# Interface edits in a minibinder against a LysR family regulator

The target was a LysR family transcriptional regulator from Paracoccaceae.

Target sequence: MRRVDLGWMRVFVEVGRAGSLSEAAHRLNITQPAVSYQIRRAEGEFGVALLLRKARGVELTPEGRALHDILTRAVTQVDALAEALRPQPRRKTLRLCTDYAFSSLWLMPRLHLFRAAHPELELQIVALQHAGTRAEGEMAVVFASRAELGPEAVQIMPEAVVPVCAPALRAGLPDGVLPDAPLIHLDAEPGAIWFDWTSYQRTLPRARDPRRARGDLRCNTYALVIEAALAGQGVALGWRGLVDRLLARDQLVEAGPELTNPDRGYFLVANAPHDAGAEALCSWLRAEAGLPSG

Starting binder sequence: GNEALANEVYQTLDDAGFMLGPLMEANKDSGDEEMQAEIKAALERYNEISKALDDLWAAGGDDEASRAMLLMYMAQLEELMARIEAAMQ

A model of the two together, with the target as the first chain:
Amino acid sequence: MRRVDLGWMRVFVEVGRAGSLSEAAHRLNITQPAVSYQIRRAEGEFGVALLLRKARGVELTPEGRALHDILTRAVTQVDALAEALRPQPRRKTLRLCTDYAFSSLWLMPRLHLFRAAHPELELQIVALQHAGTRAEGEMAVVFASRAELGPEAVQIMPEAVVPVCAPALRAGLPDGVLPDAPLIHLDAEPGAIWFDWTSYQRTLPRARDPRRARGDLRCNTYALVIEAALAGQGVALGWRGLVDRLLARDQLVEAGPELTNPDRGYFLVANAPHDAGAEALCSWLRAEAGLPSG
Amino acid sequence: GNEALANEVYQTLDDAGFMLGPLMEANKDSGDEEMQAEIKAALERYNEISKALDDLWAAGGDDEASRAMLLMYMAQLEELMARIEAAMQ
């Protein structure tokens, strides 16, 4: 028995599925005469009719039905093998760069919600002292001003600060007056733009007694500032958003009036917004921060 | 009814497609612009008749007017096949 030419195989399978030469042609993106030709080739290989042309479409003969069943299974198995053999891209890894404070105090407590909604995505959280994008396609949450990033920058948190301290320390403060308590300072790199105790104190009606500064504590990371405040060692500046969980749990309490700067705060920076995974992360960040959906 | 006649017309349409398909494939990359134009005209005509048949039969197709139209399409298909056959010479 000579080998059967199978060049018509996909056309025959599709004609049987569609029940129509014209529909099969449409699905295969070829002309109907090309379909007719391939069917006649198939019939020539077997020496029998495999289908009948009817006004109501096509009807497989008993021989055509038997062949169609065999070839449908074969084509399906070949296509499945071909798909399994194709190089698969690695699972996509989304990289999000933030500073330590945002990651530890805001992002990490909430991140499980994103991961549950998008289990197919692999996340890499990169916490840096000075967050920013490092490579094309990276995403970042940075503390910046709108002037630095432009008018279309996506602000997820405006800067708002409130003095915070442990409840026991607060109870010992008369009328919430800051000059009577030791302060915990965040020592920033030169050029930092956020509020500090120097800028906050300008809003107070009285200058602080300089001798009270001898009890102050200085830390170079916000994590240490918060730990010191929780331990009752002084009053720290609490950024709204970052300290909200600590305030809600009564681990810290407010110890003075709030200051705001709507032109500064945490901004989302993304270099590849048309990536579906990156868009999902951006949308989630906005929703969790309470912004309108984007 | 007209079902037997419609089946014959659809079989003739398939016969025309069988003649046209290899001619189209053999000439798709040829430099023979006159042949390619003839093939394109034949394909357009084939598609017109095919659609007209489908529309006729979908609308019922069993009355005397439909029988007259089926006979007309049979004649048009025979003319098309003759045109294709001449192009194969």

All complexes were modeled, and the binding outcomes drawn from them are predictions, not measurements.

## Helices 1 and 2 along the target surface

The first mutant, G17A/F18R/Y46W, was far less likely to bind than the starting design, by the model. In binder helix 1, Gly17 had lain close to target Pro33 and Ser36, and Phe18 had rested against target Tyr37 and Arg40. In helix 2, Tyr46 had hydrogen-bonded to target Gln32. The mutant could not be placed reliably, perhaps because Arg18 put a positive charge beside target Arg40 or the other two edits crowded the interface.

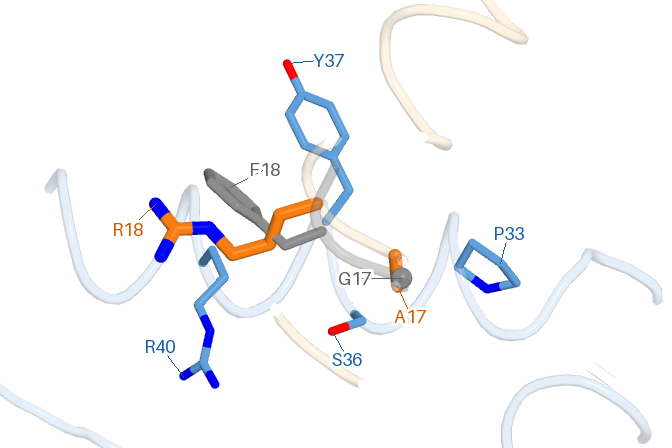
Binder edits F18R and G17A near target Pro33, Ser36, Tyr37 and Arg40, with old side chains gray, new ones orange and target residues blue. These views use one predicted model apiece and draw its polar contacts as dashes; the description keeps to bonds found in a majority of the models.

N7D/Y73F/A75D had a positive predicted effect and became the best design so far. In helix 1, Asp7 kept the packing against target Lys54 and the hydrogen bond to the target Ala55 backbone that Asn7 had made, and its negative charge added a salt bridge to Lys54. This pairing plausibly helped, although the two helix 3 edits, which made no lasting target contact, may have contributed. All three were carried forward.

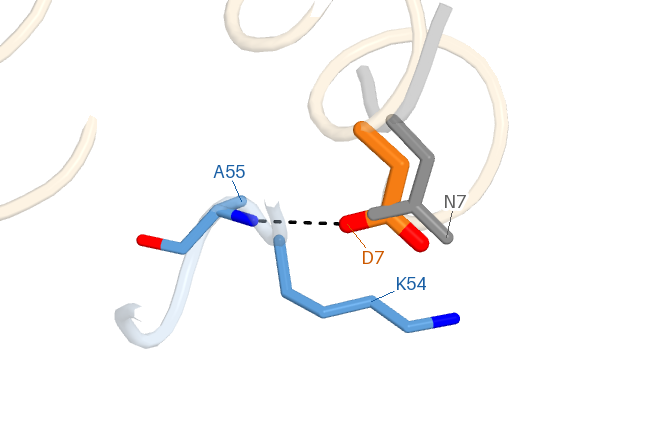
Binder edit N7D beside target Lys54 and Ala55.

For A6S/Y10W, the predicted effect was strongly negative. In helix 1, Ala6 had grazed target Ala55, and Tyr10 had lain against target Lys54 and Ala55. No dependable complex emerged, but the larger tryptophan may have fitted this loop poorly, and serine favors a helix less than alanine does.

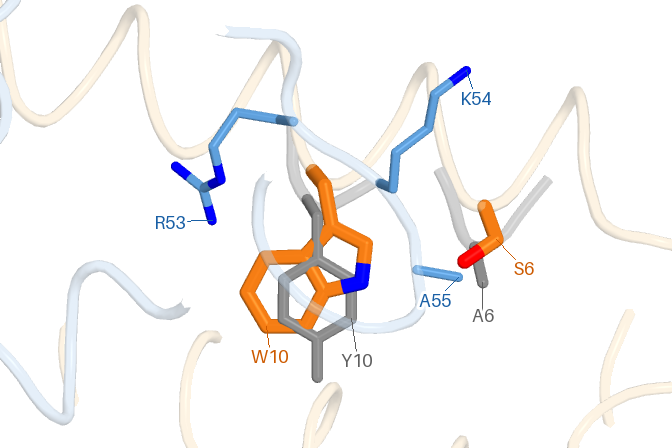
Binder edits Y10W and A6S with target Arg53, Lys54 and Ala55.

## The middle of helix 1 and target Arg40 and Arg53

The model rated E3D/D14I/L43G much less likely to bind than the best design so far. Binder Asp14 had formed a hydrogen bond to target Ser36 and salt bridges to target Arg40 and Arg53, none of which isoleucine can make. The other edits removed the helix 2 side chain that covered target Pro33 and shortened a helix 1 residue near target Arg56. The binder's placement became uncertain, and the three effects could not be separated.

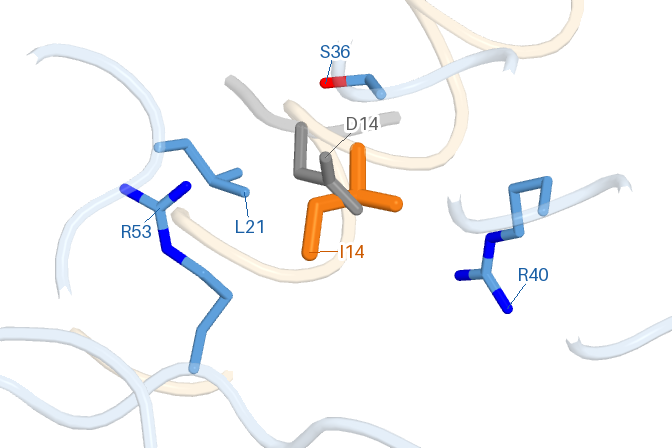
Binder edit D14I among target Leu21, Ser36, Arg40 and Arg53.

D14N/P22I/D54T had a large negative predicted effect. Binder Asn14 still leaned on target Arg53 but lost both salt bridges and the hydrogen bond. Ile22 met target Tyr37 as proline had, binder Glu25 gained contact with that ring, and Thr54 in helix 2 lost a marginal contact with target Ser22. Because asparagine is about the size of aspartate, the missing charge at position 14 was the likeliest cause, though it was not tested alone.

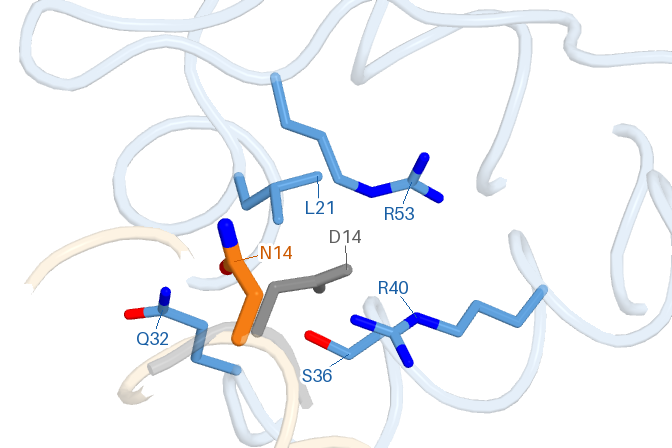
Binder edit D14N with target Leu21, Gln32, Ser36, Arg40 and Arg53.

With Q11F/L20T, binding became far less likely in the model. In helix 1, Gln11 had sat at the edge of target Arg40 and Arg53, and Leu20 had packed against target Pro33. No reliable arrangement was found. A bulky ring may have suited the charged patch poorly, while threonine offered the proline less nonpolar surface.

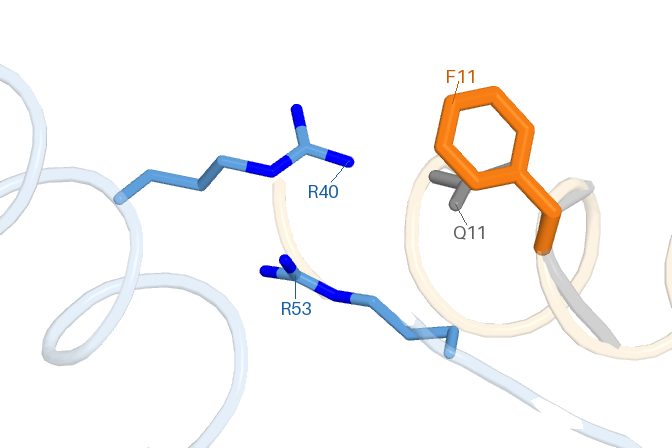
Binder edit Q11F, laid onto the earlier design's pose, near target Arg40 and Arg53.

The predicted effect of Y10W/D14E/L43A was strongly negative. Glutamate kept the charge at binder position 14, but its extra length may have misaligned it with target Ser36, Arg40 and Arg53. This remained a guess, since the complex was poorly defined, Trp10 had appeared in another unfavorable mutant, and Ala43 had less reach toward target Pro33.

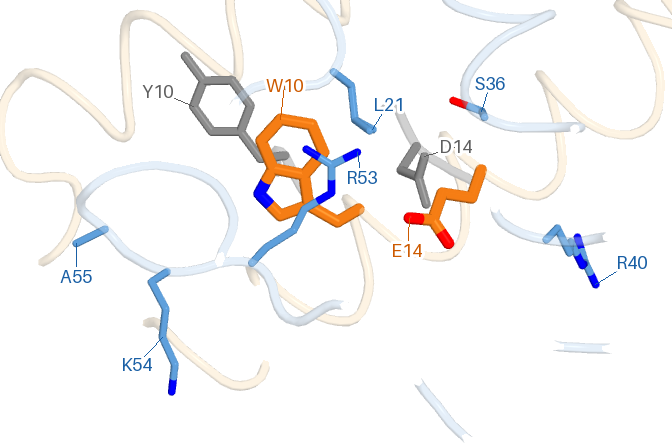
Binder edits D14E and Y10W with target Ser36, Arg40, Arg53, Lys54 and Ala55.

## Contacts around target Pro33 and Tyr37

F18L/L20F was much less likely to bind, according to the model. It exchanged two helix 1 side chains, removing the ring that faced target Tyr37 and Arg40 and adding one where leucine had met target Pro33. The lack of a convincing complex suggested that shape mattered at one or both sites, beyond hydrophobicity.

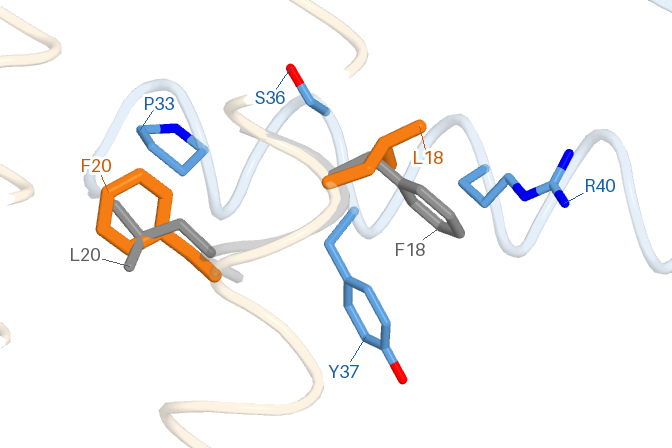
Binder edits F18L and L20F near target Pro33, Ser36, Tyr37 and Arg40.

P22A/M72E had a large positive predicted effect, and both edits were carried forward in the new best design so far. Binder Ala22 kept the contact with target Tyr37, and Glu25 now joined it, while Glu72 in helix 3 made no stable target contact. Replacing proline with a small, helix-favoring residue may have regularized helix 1, but neither edit was isolated. The Glu25 contact was no guarantee of improvement, having also appeared in D14N/P22I/D54T.

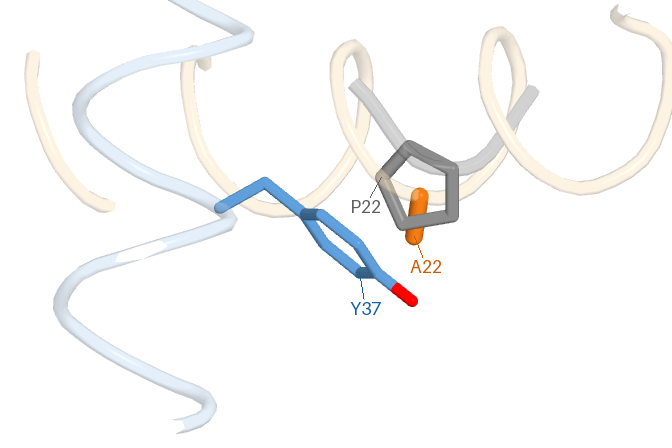
Binder edit P22A beside target Tyr37.

Against this design, A6W/D14V/E25L was predicted to be far less likely to bind. Valine could not replace the polar bonds of binder Asp14, and the other edits added bulk near target Ala55 and removed a charge beside target Tyr37. The model settled on no clear binding mode, as with most earlier mutants that replaced Asp14.

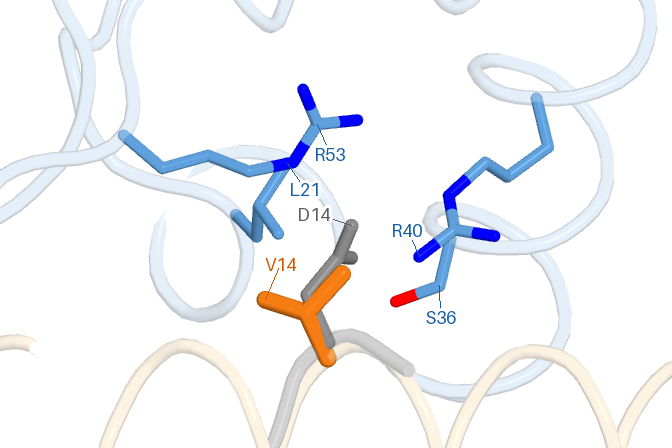
Binder edit D14V among target Leu21, Ser36, Arg40 and Arg53.

E25N/S50R/D54E was about neutral in its predicted effect and was not retained. Binder Asn25 stayed against target Tyr37 and added a hydrogen bond to it. In helix 2, Glu54 hydrogen-bonded to target Ser22, while Arg50 only skimmed target Ser22 and Gln32. The new bonds may have done little more than replace bonds to water.

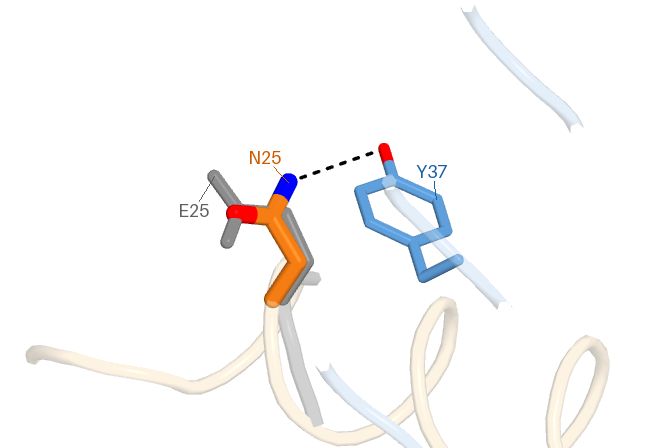
Binder edit E25N beside target Tyr37.

For G21H/Y46F, the model predicted a negative effect. In helix 1, His21 packed against target Pro33, Ala34 and Tyr37, where glycine had made little contact. Binder Phe46 still covered target Gln32 and Pro33 but, lacking the hydroxyl, lost the hydrogen bond to Gln32. Elsewhere, binder Asp54 gained a hydrogen bond to target Ser22, and Glu25 left target Tyr37. The losses, or the bulk of histidine, may have outweighed the added contacts.

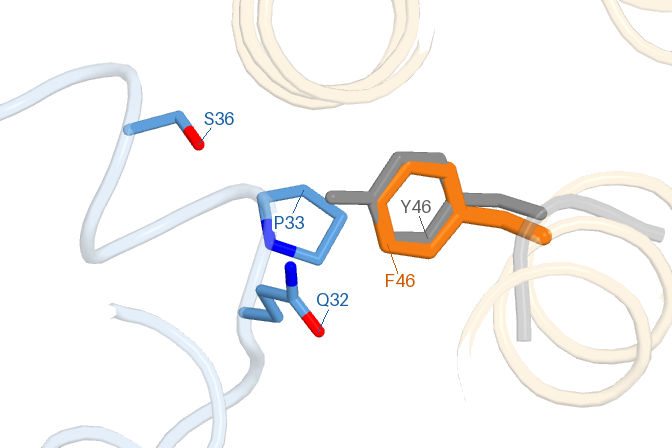
Binder edit Y46F with target Gln32, Pro33 and Ser36.

## Along the binding face of helix 1

E3L/D14A/E25K made binding much less likely, by the model. In the best design so far, binder Glu3 formed a salt bridge with target Arg56. The edits removed that acid and Asp14 and reversed the charge beside target Tyr37. No trustworthy complex resulted, plausibly because helix 1 no longer complemented the target's arginines.

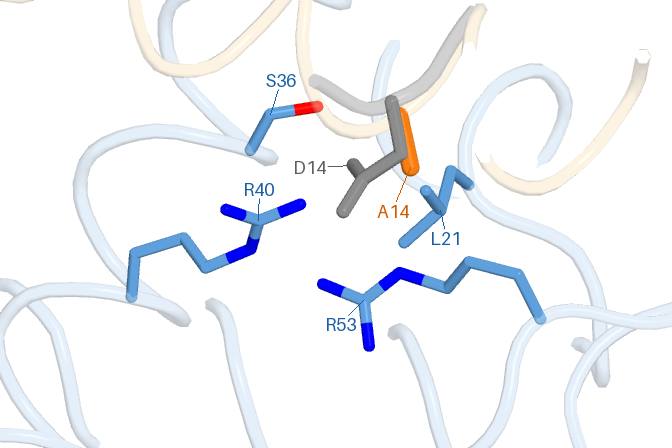
Binder edit D14A, laid onto the earlier design's pose, with target Leu21, Ser36, Arg40 and Arg53.

G17H/A22L had a strongly negative predicted effect. Binder Gly17 had lightly touched target Pro33 and Ser36, and Ala22 had rested on target Tyr37. The mutant's position on the target was unresolved. Both mutants that enlarged residue 17 fared poorly, as did both with a bulky residue 22, suggesting limited room, although each carried other edits.

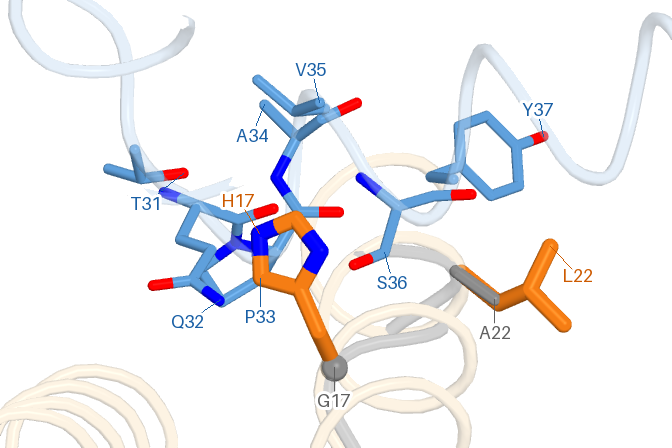
Binder edits G17H and A22L, laid onto the earlier design's pose, along target Thr31 through Tyr37.

## The interface as a whole

The best design overall carried N7D/P22A/M72E/Y73F/A75D and was far more likely to bind than the starting design, by the model, with a confidently predicted interface.

Final binder sequence: GNEALADEVYQTLDDAGFMLGALMEANKDSGDEEMQAEIKAALERYNEISKALDDLWAAGGDDEASRAMLLEFMDQLEELMARIEAAMQ

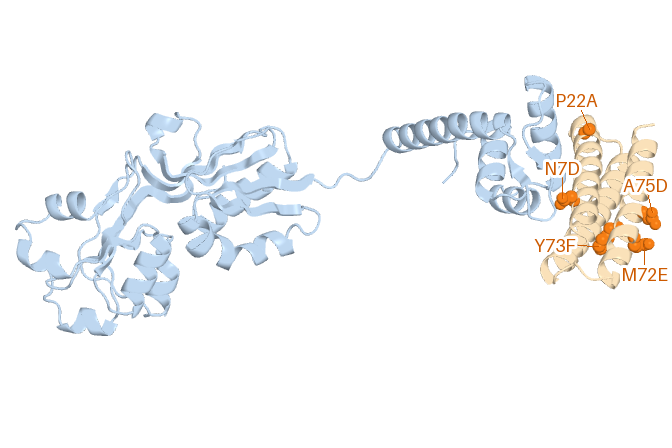
The whole final complex, with the target pale blue, the binder pale orange and side chains that differ from the start as orange spheres.

The predictions favored an acidic helix 1 facing the target's basic residues. Binder Asp14 engaged target Ser36, Arg40 and Arg53, while Asp15 paired with target Arg40 and Glu3 with target Arg56. Binder Asp7 lay against target Lys54 and bonded to the Ala55 backbone, though its salt bridge was absent from the final model.

The favored packing used binder aromatics: Tyr10 and Trp57 at target Ala55, Phe18 at target Tyr37 and Arg40, and Tyr46 with its hydrogen bond to target Gln32. Binder Leu20 and Leu43 covered target Pro33, and positions 17, 21 and 22 were small. Because edits always came in groups, single-position preferences remained inferences, but the predictions argued against replacing Asp14, enlarging Tyr10 or Gly17, giving up the Phe18 ring, or trimming the leucines over target Pro33.